A minibinder for a BEN domain-containing protein from Araneus ventricosus

The binder covers a surface of this spider BEN domain-containing protein made up of a proline-containing loop, the helix that follows it and a neighbouring tyrosine. The following effects are judged at the interface of computer-predicted structures, so neither structures nor outcomes are measured.

Target sequence: MKEENKEVLGEMMKFGVNTIPAAKLALFRSDYSKYVGDLLDICFGRETLSESVLKCNENRTSKTIVLDEGTINDIMAHVMEKFQPISIGMVRAAIRQKLNTYHKLKQRNGM

Starting binder, 73 residues in three helices: SPEEDARETREFNAELKEIAKSADIPQTRKMIASLQSFLDGLGDDDSPADRAPHTAGLAFYQARLRRQEAAAQ

Folding the sequences together gives this model.
């Protein structure tokens, strides 16, 4: 019973290959766009995000990483359910804005 | 596509009456604040396609708030 309750209390959410406890999601910032950013950080990491784009049709170098579509789809579905009513366009825009922020920071900090 | 995203935003806004609770003014205010914060964070070098869904969403939630407040009088 107690161990079964732990598994229920420790409900896990899946985002592609990533598995995140629901309790951890509850600690994310409550603003939807910041929530998207926190979810991206935990699923991909800031280093990967700084080198990544949402779609391959951007004019990027061959070193540009395209974010895993399955993970992104799971993220979008979760965010749209949690913050309804919200459009898929709003969620995509929040993802692109987060990526753009990291790309700008990387350019300014160089390496 | 940006055109499909804008249309989906409009359609979603039209459907809010079916999903949203008419007495949920605090949640409506919270969404307005989130949308405003997102839009305030966009710079001139961000895509106009990222602005349009948020501008439409903001207008929708602002209109919803006005209706909710009027209904509460």
């Amino acid at each position: 019973m107690k161990e079964e309750n732990k598994e229920v209390l420790g409900e896990m959410m899946k985002f592609g290959v990533n598995t995140i406890p629901a309790a951890k999601l509850a600690l994310f910032r409550s603003d939807y766009s910041k929530y998207v950013g926190d979810l991206l950080d935990i699923c991909f990491g800031r280093e990967t995000l700084s080198e990544s784009v949402l779609k391959c049709n951007e004019n990027r170098t061959s070193k540009t990483i395209v974010l895993d579509e399955g993970t992104i789809n799971d993220i979008m579905a979760h965010v749209m359910e949690k913050f309804q009513p919200i459009s898929i366009g709003m969620v995509r825009a929040a993802i692109r804005q987060k990526l753009n922020t990291y790309h700008k920071l990387k350019q300014r900090n160089g390496m | 596509s940006p055109e499909e995203d804008a249309r989906e935003t409009r359609e979603f806004n039209a459907e809010l009456k079916e999903i949203a609770k008419s007495a949920d003014i605090p949640q409506t205010r919270k969404m307005i604040a989130s949308l405003q914060s997102f839009l305030d964070g966009l710079g001139d070098d961000d895509s106009p396609a990222d602005r349009a869904p948020h501008t439409a969403g903001l207008a929708f939630y602002q209109a919803r708030l006005r209706r909710q407040e009027a209904a509460a009088q």

Each mutant is built on and compared with the reference, the best design so far. Residues belong to the binder unless marked as the target's.

Lys30Glu/Tyr61Lys changes a helix 2 lysine that grazes target Ser30 and a helix 3 tyrosine that rests on target Pro85 and hydrogen-bonds to its backbone. The mutant is predicted to bind more weakly, and no reliable complex emerges. Either the lost ring or the reversed charge could be responsible.

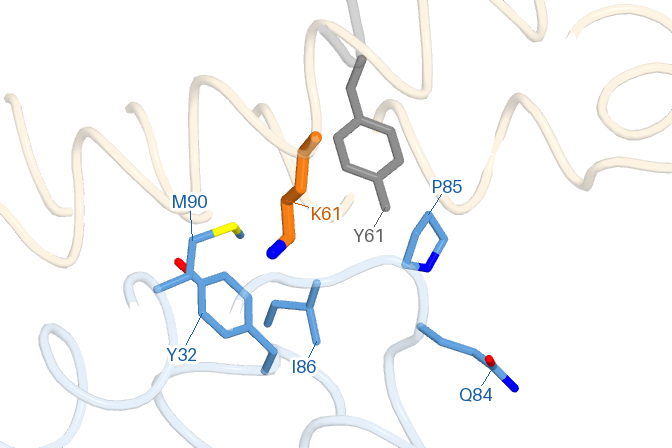
Tyr61Lys overlaid on the reference pose near target Gln84, Pro85 and Ile86, with the old side chain gray, the new one orange and target residues blue. Only one of the repeated predictions is pictured each time, with dashes for its possible hydrogen bonds; some don't hold up in repeat predictions, and the text doesn't count them.

Ala23Leu/His54Phe alters a loop alanine with no lasting contact and a helix 3 histidine that hydrogen-bonds to target Tyr32 and lies against target Tyr32 and Met90. This mutant is predicted to bind much more tightly and becomes the reference. Leu23 reaches target Pro85, and Phe54 meets target Met90 and Ala93. The binder shifts, bringing Phe12 onto target Gly89 and Met90 and Glu15 onto target Ser87, while Met31 and Leu35 leave target Tyr32 and Ser34 loses its hydrogen bond to target Asp31. Better burial of nonpolar surface probably helps, though neither mutation is tested alone.

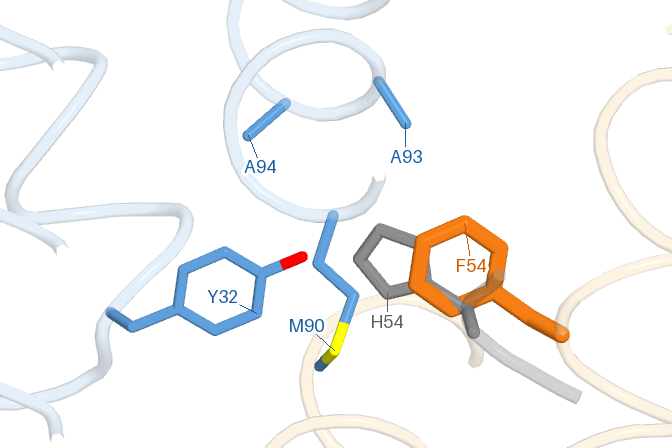
His54Phe beside target Tyr32, Met90, Ala93 and Ala94.

In helix 1, Phe12Asn/Glu15Asp replaces the ring covering target Gly89 and Met90 and the glutamate against target Ser87. Predicted binding is much weaker, and the binder cannot be placed reliably. Shorter polar side chains would plausibly leave this patch uncovered.

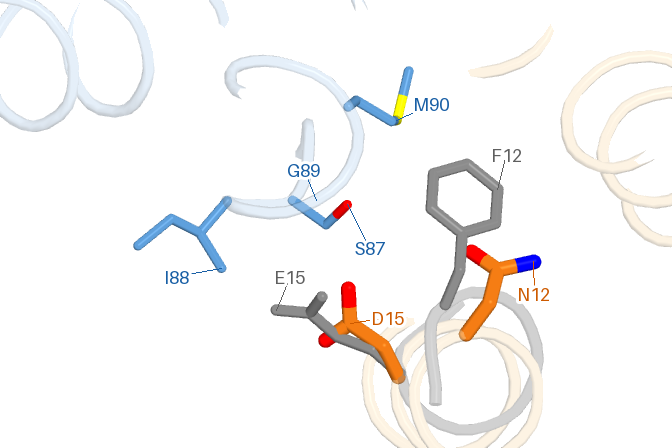
Phe12Asn/Glu15Asp overlaid on the reference pose near target Ser87, Gly89 and Met90.

Leu16Phe/Phe38Met changes a helix 1 contact with target Met90 and the helix 2 ring lying across target Ala93, Ala94 and Gln97. The pair is predicted to bind far more weakly, with no dependable pose. Phe16 may crowd the interface, or flexible Met38 may cover the target's alanines less well than a flat ring.

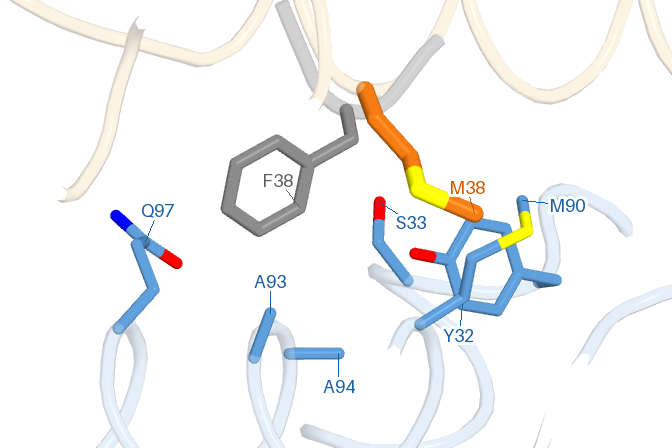
Phe38Met overlaid on the reference pose near target Tyr32, Ala93, Ala94 and Gln97.

Ile19Met/Ser34Ala involves a helix 1 residue against target Ser87 and a helix 2 residue against target Tyr32. Predicted binding is essentially unchanged, so the reference stays. Both contacts persist, and Met19 and Lys30 also reach target Pro85, perhaps adding little because Leu23 and Met31 already cover it.

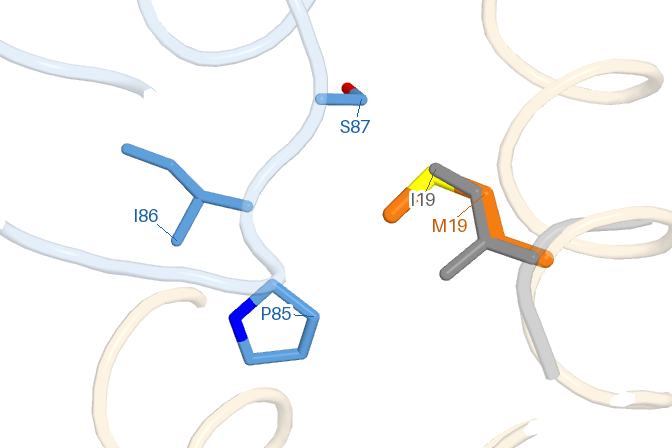
Ile19Met beside target Pro85, Ile86 and Ser87.

Phe12Asp/Phe38Ile replaces the rings over target Gly89 and Met90 and over target Ala93, Ala94 and Gln97. The mutant is predicted to bind much more weakly, and its placement is uncertain. A carboxylate is probably costly to bury on this nonpolar patch, and branched isoleucine may lack the ring's reach.

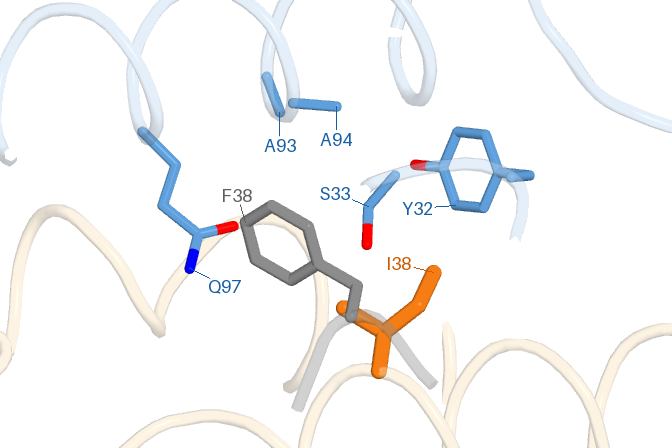
Phe38Ile with target Tyr32, Ala93, Ala94 and Gln97.

Leu35Pro/Asp45Asn changes a helix 2 leucine touching target Met90 and a loop aspartate salt-bridged to target Lys104. Much weaker binding is predicted, without a trustworthy complex. Proline is the likelier cause, since it lacks the backbone amide hydrogen that a helix needs.

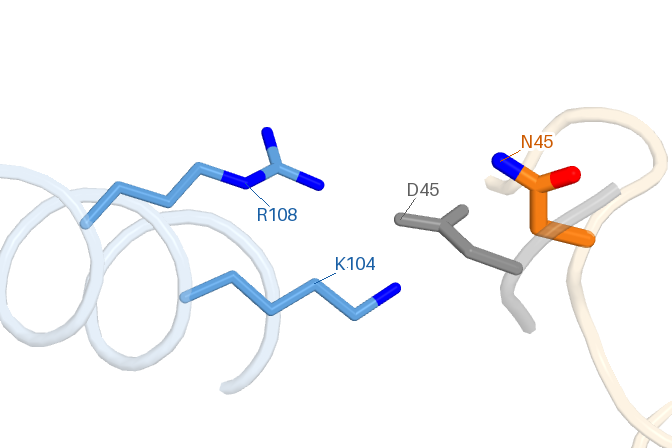
Asp45Asn overlaid on the reference pose near target Lys104 and Arg108.

Phe38Asp/Leu42Phe exchanges the ring on target Ala93, Ala94 and Gln97, along with a loop leucine that also touches that glutamine. This design is predicted to bind far more weakly and has no well-defined pose. A charge facing the target's alanines is probably unfavorable, and a ring at position 42 does not rescue it.

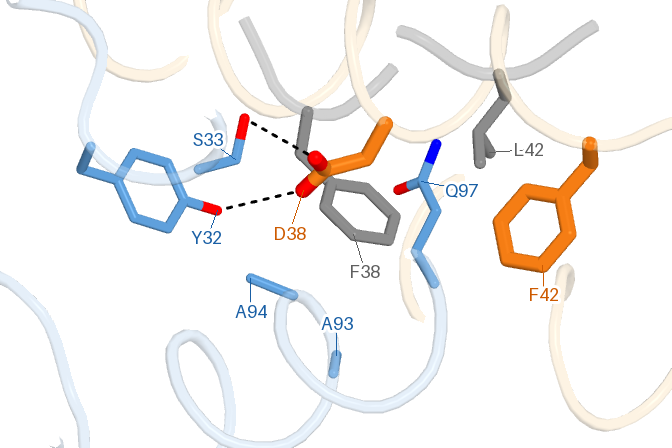
Phe38Asp/Leu42Phe with target Ala93, Ala94 and Gln97.

Ser34Ala/Ala52Arg alters the serine against target Tyr32 and a helix 3 alanine with no stable contact. The mutant is predicted to bind about as tightly as the reference and is not kept. Ala34 still meets the tyrosine and Arg52 finds no steady partner, suggesting that the serine hydroxyl is dispensable.

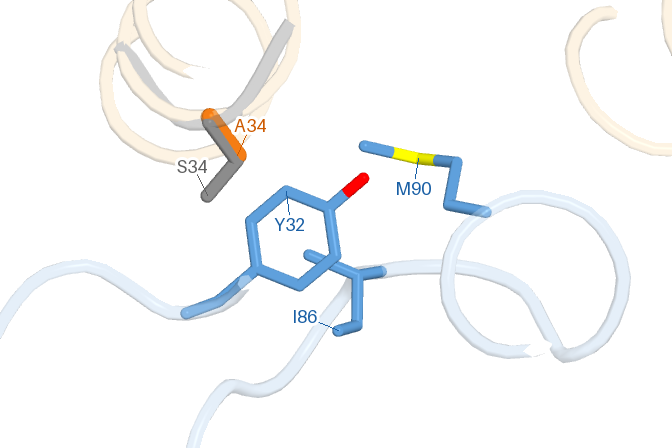
Ser34Ala beside target Tyr32, Ile86 and Met90.

Glu4Phe/Leu42Ser changes a helix 1 glutamate without a regular partner and the leucine on target Gln97. Predicted affinity stays level, and the reference stands. Phe4 lies against target Ala93 and Arg96, Lys30 against target Gln84 and Pro85, and Ser37 against target Asp31. However, Ser42 only brushes target Gln97 and Leu16 leaves target Met90, so gains and losses may cancel.

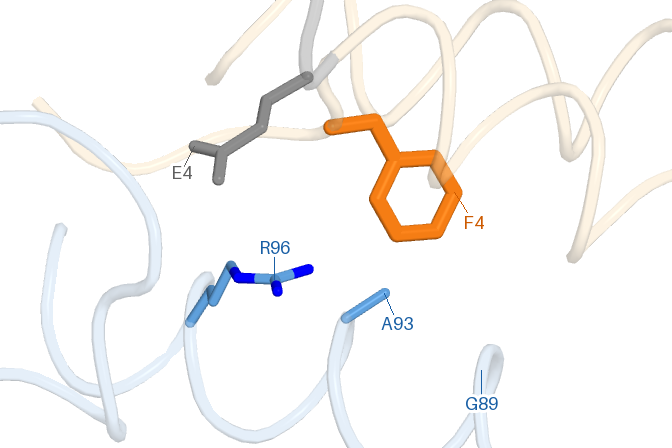
Glu4Phe near target Gly89, Ala93 and Arg96, with the old binder overlaid on the new pose.

Ser1Thr/Leu42Tyr combines the N-terminal residue, which has no steady contact, with the same leucine on target Gln97. The result is predicted to bind more weakly. Thr1 remains unengaged and Tyr42 hardly meets target Gln97, although the Phe38 backbone gains a hydrogen bond to it. Tyrosine may be too bulky here, but the contacts do not clearly explain the loss.

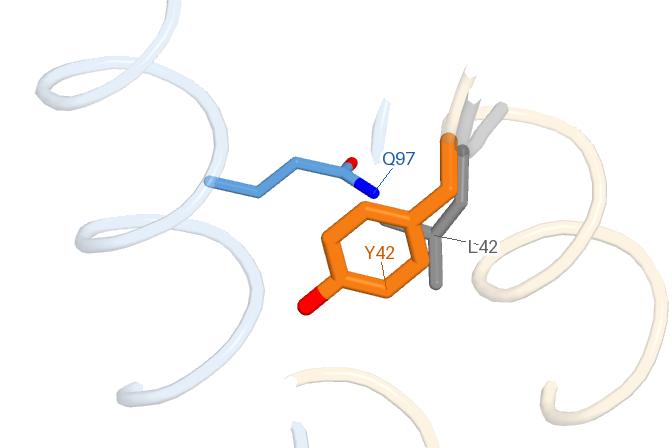
Leu42Tyr beside target Gln97.

Asp5Glu/Ser34Ala lengthens a helix 1 residue with no persistent contact and trims the serine on target Tyr32. No appreciable change in binding is predicted, and neither mutation is retained. Glu5 gains no partner and Ala34 keeps the tyrosine contact, again suggesting that either small side chain will do.

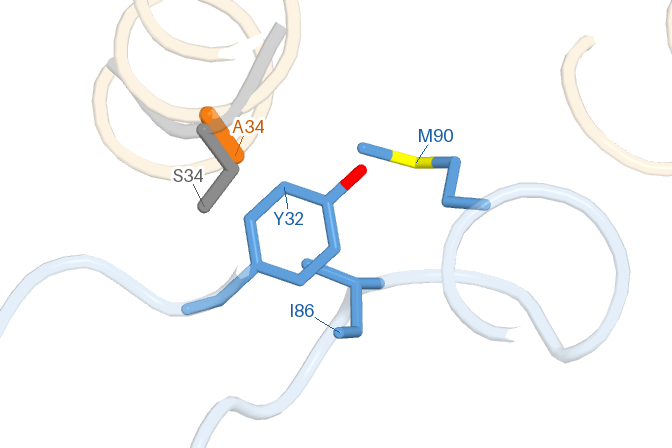
Ser34Ala with target Tyr32, Ile86 and Met90.

Met31Leu/Asp46Met changes a helix 2 methionine nestled among target Pro85, Ile86 and Met90, and a loop aspartate paired with target Lys104. The mutant is predicted to bind much more weakly. Leu31 keeps the same neighbours, but Met46 loses the salt bridge and only skims target Gln97, while Phe54 leaves target Met90. The lost charge or leucine's branched shape could be to blame.

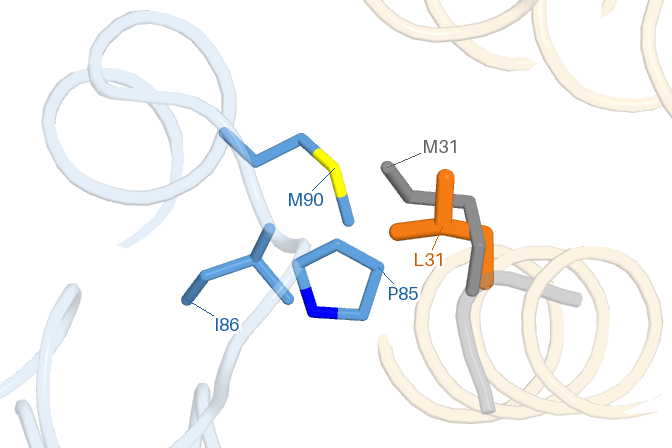
Met31Leu among target Pro85, Ile86 and Met90.

Asp45Leu/Asp46Ala replaces the loop aspartates that form salt bridges with target Lys104. Predicted binding is about the same, leaving the reference in place. Leu45 lies against target Thr101 and Lys104, and its backbone hydrogen-bonds to that lysine, while Ala46 just grazes target Gln97. These contacts may compensate for the lost charges. The result also hints that Met31Leu contributes to the previous mutant's loss.

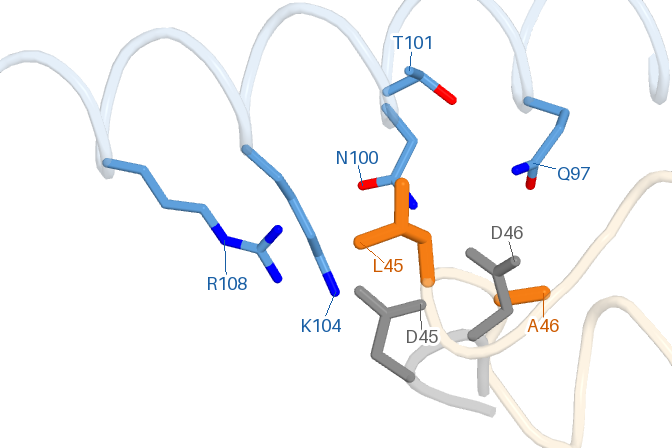
Asp45Leu/Asp46Ala near target Gln97, Asn100, Thr101 and Lys104.

Ser37Gly/Phe54His changes a helix 2 serine hydrogen-bonded to target Asp31 and returns the ring on target Met90 and Ala93 to histidine. This mutant is predicted to bind more tightly and becomes the reference. Gly37 lightly touches target Asp31 and Ser33, as His54 does target Tyr32, Met90 and Ala93. Elsewhere, Lys30 gains contact with target Pro85, Asp46 with target Gln97 and Asp50 with target Ala93. The pair may let the binder settle more closely, though their contributions cannot be separated.

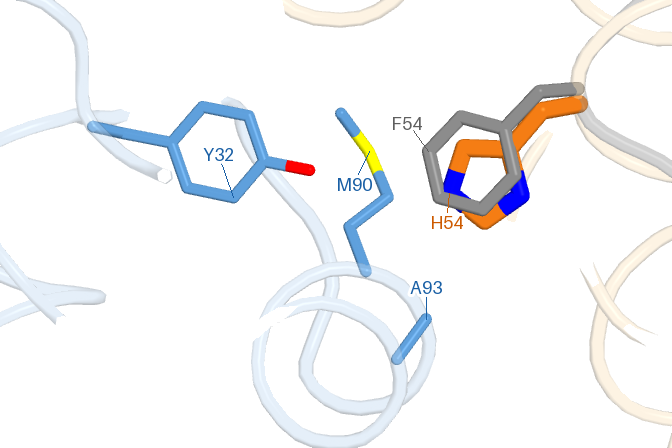
Phe54His beside target Tyr32, Met90 and Ala93.

In helix 2, Lys30Leu/Ala33Ile replaces a lysine that lies along target Gln84 and Pro85 and hydrogen-bonds to the glutamine's backbone, plus an alanine with no steady contact. The mutant is predicted to bind far more weakly, with no reliable pose. Leucine's side chain cannot make that hydrogen bond, which may matter, and isoleucine may suit the helix less well.

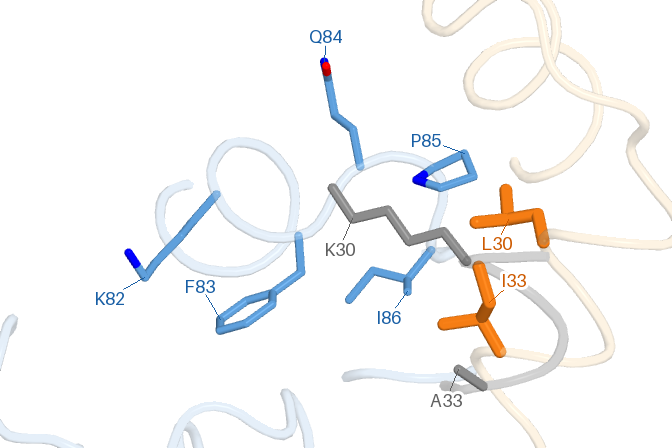
Lys30Leu/Ala33Ile overlaid on the reference pose near target Phe83, Gln84 and Pro85.

The best design carries Ala23Leu/Ser37Gly, with position 54 back at histidine, and is predicted to bind much more tightly than the start.

Final sequence: SPEEDARETREFNAELKEIAKSLDIPQTRKMIASLQGFLDGLGDDDSPADRAPHTAGLAFYQARLRRQEAAAQ

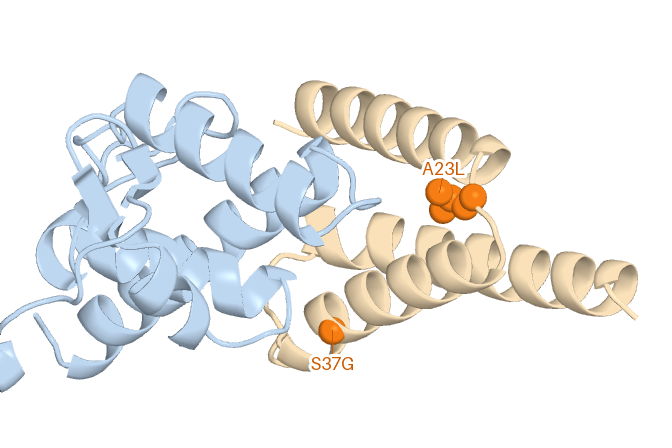
The final complex, with the target pale blue, the binder pale orange and side chains that differ from the start as orange spheres.

The predictions favor nonpolar cover over the target's loop and following helix: Leu23 and Met31 on target Pro85; Phe12, Leu16, Met31 and Leu35 around target Met90; and Phe38 across target Tyr32, Ala93, Ala94 and Gln97. Around this core, Lys30 and Glu15 hydrogen-bond to the target backbone, Glu8 and Asp50 pair with target Arg96, and Asp45 and Asp46 pair with target Lys104, although leucine and alanine together serve about as well there. Small residues suit positions 34 and 37, and position 54 need not be phenylalanine.

On the evidence of paired mutations, the predictions favor keeping rings at 12 and 38, methionine at 31 and lysine at 30. They argue against acidic or small polar residues in the nonpolar core, proline within helix 2 and bulky aromatics at 42.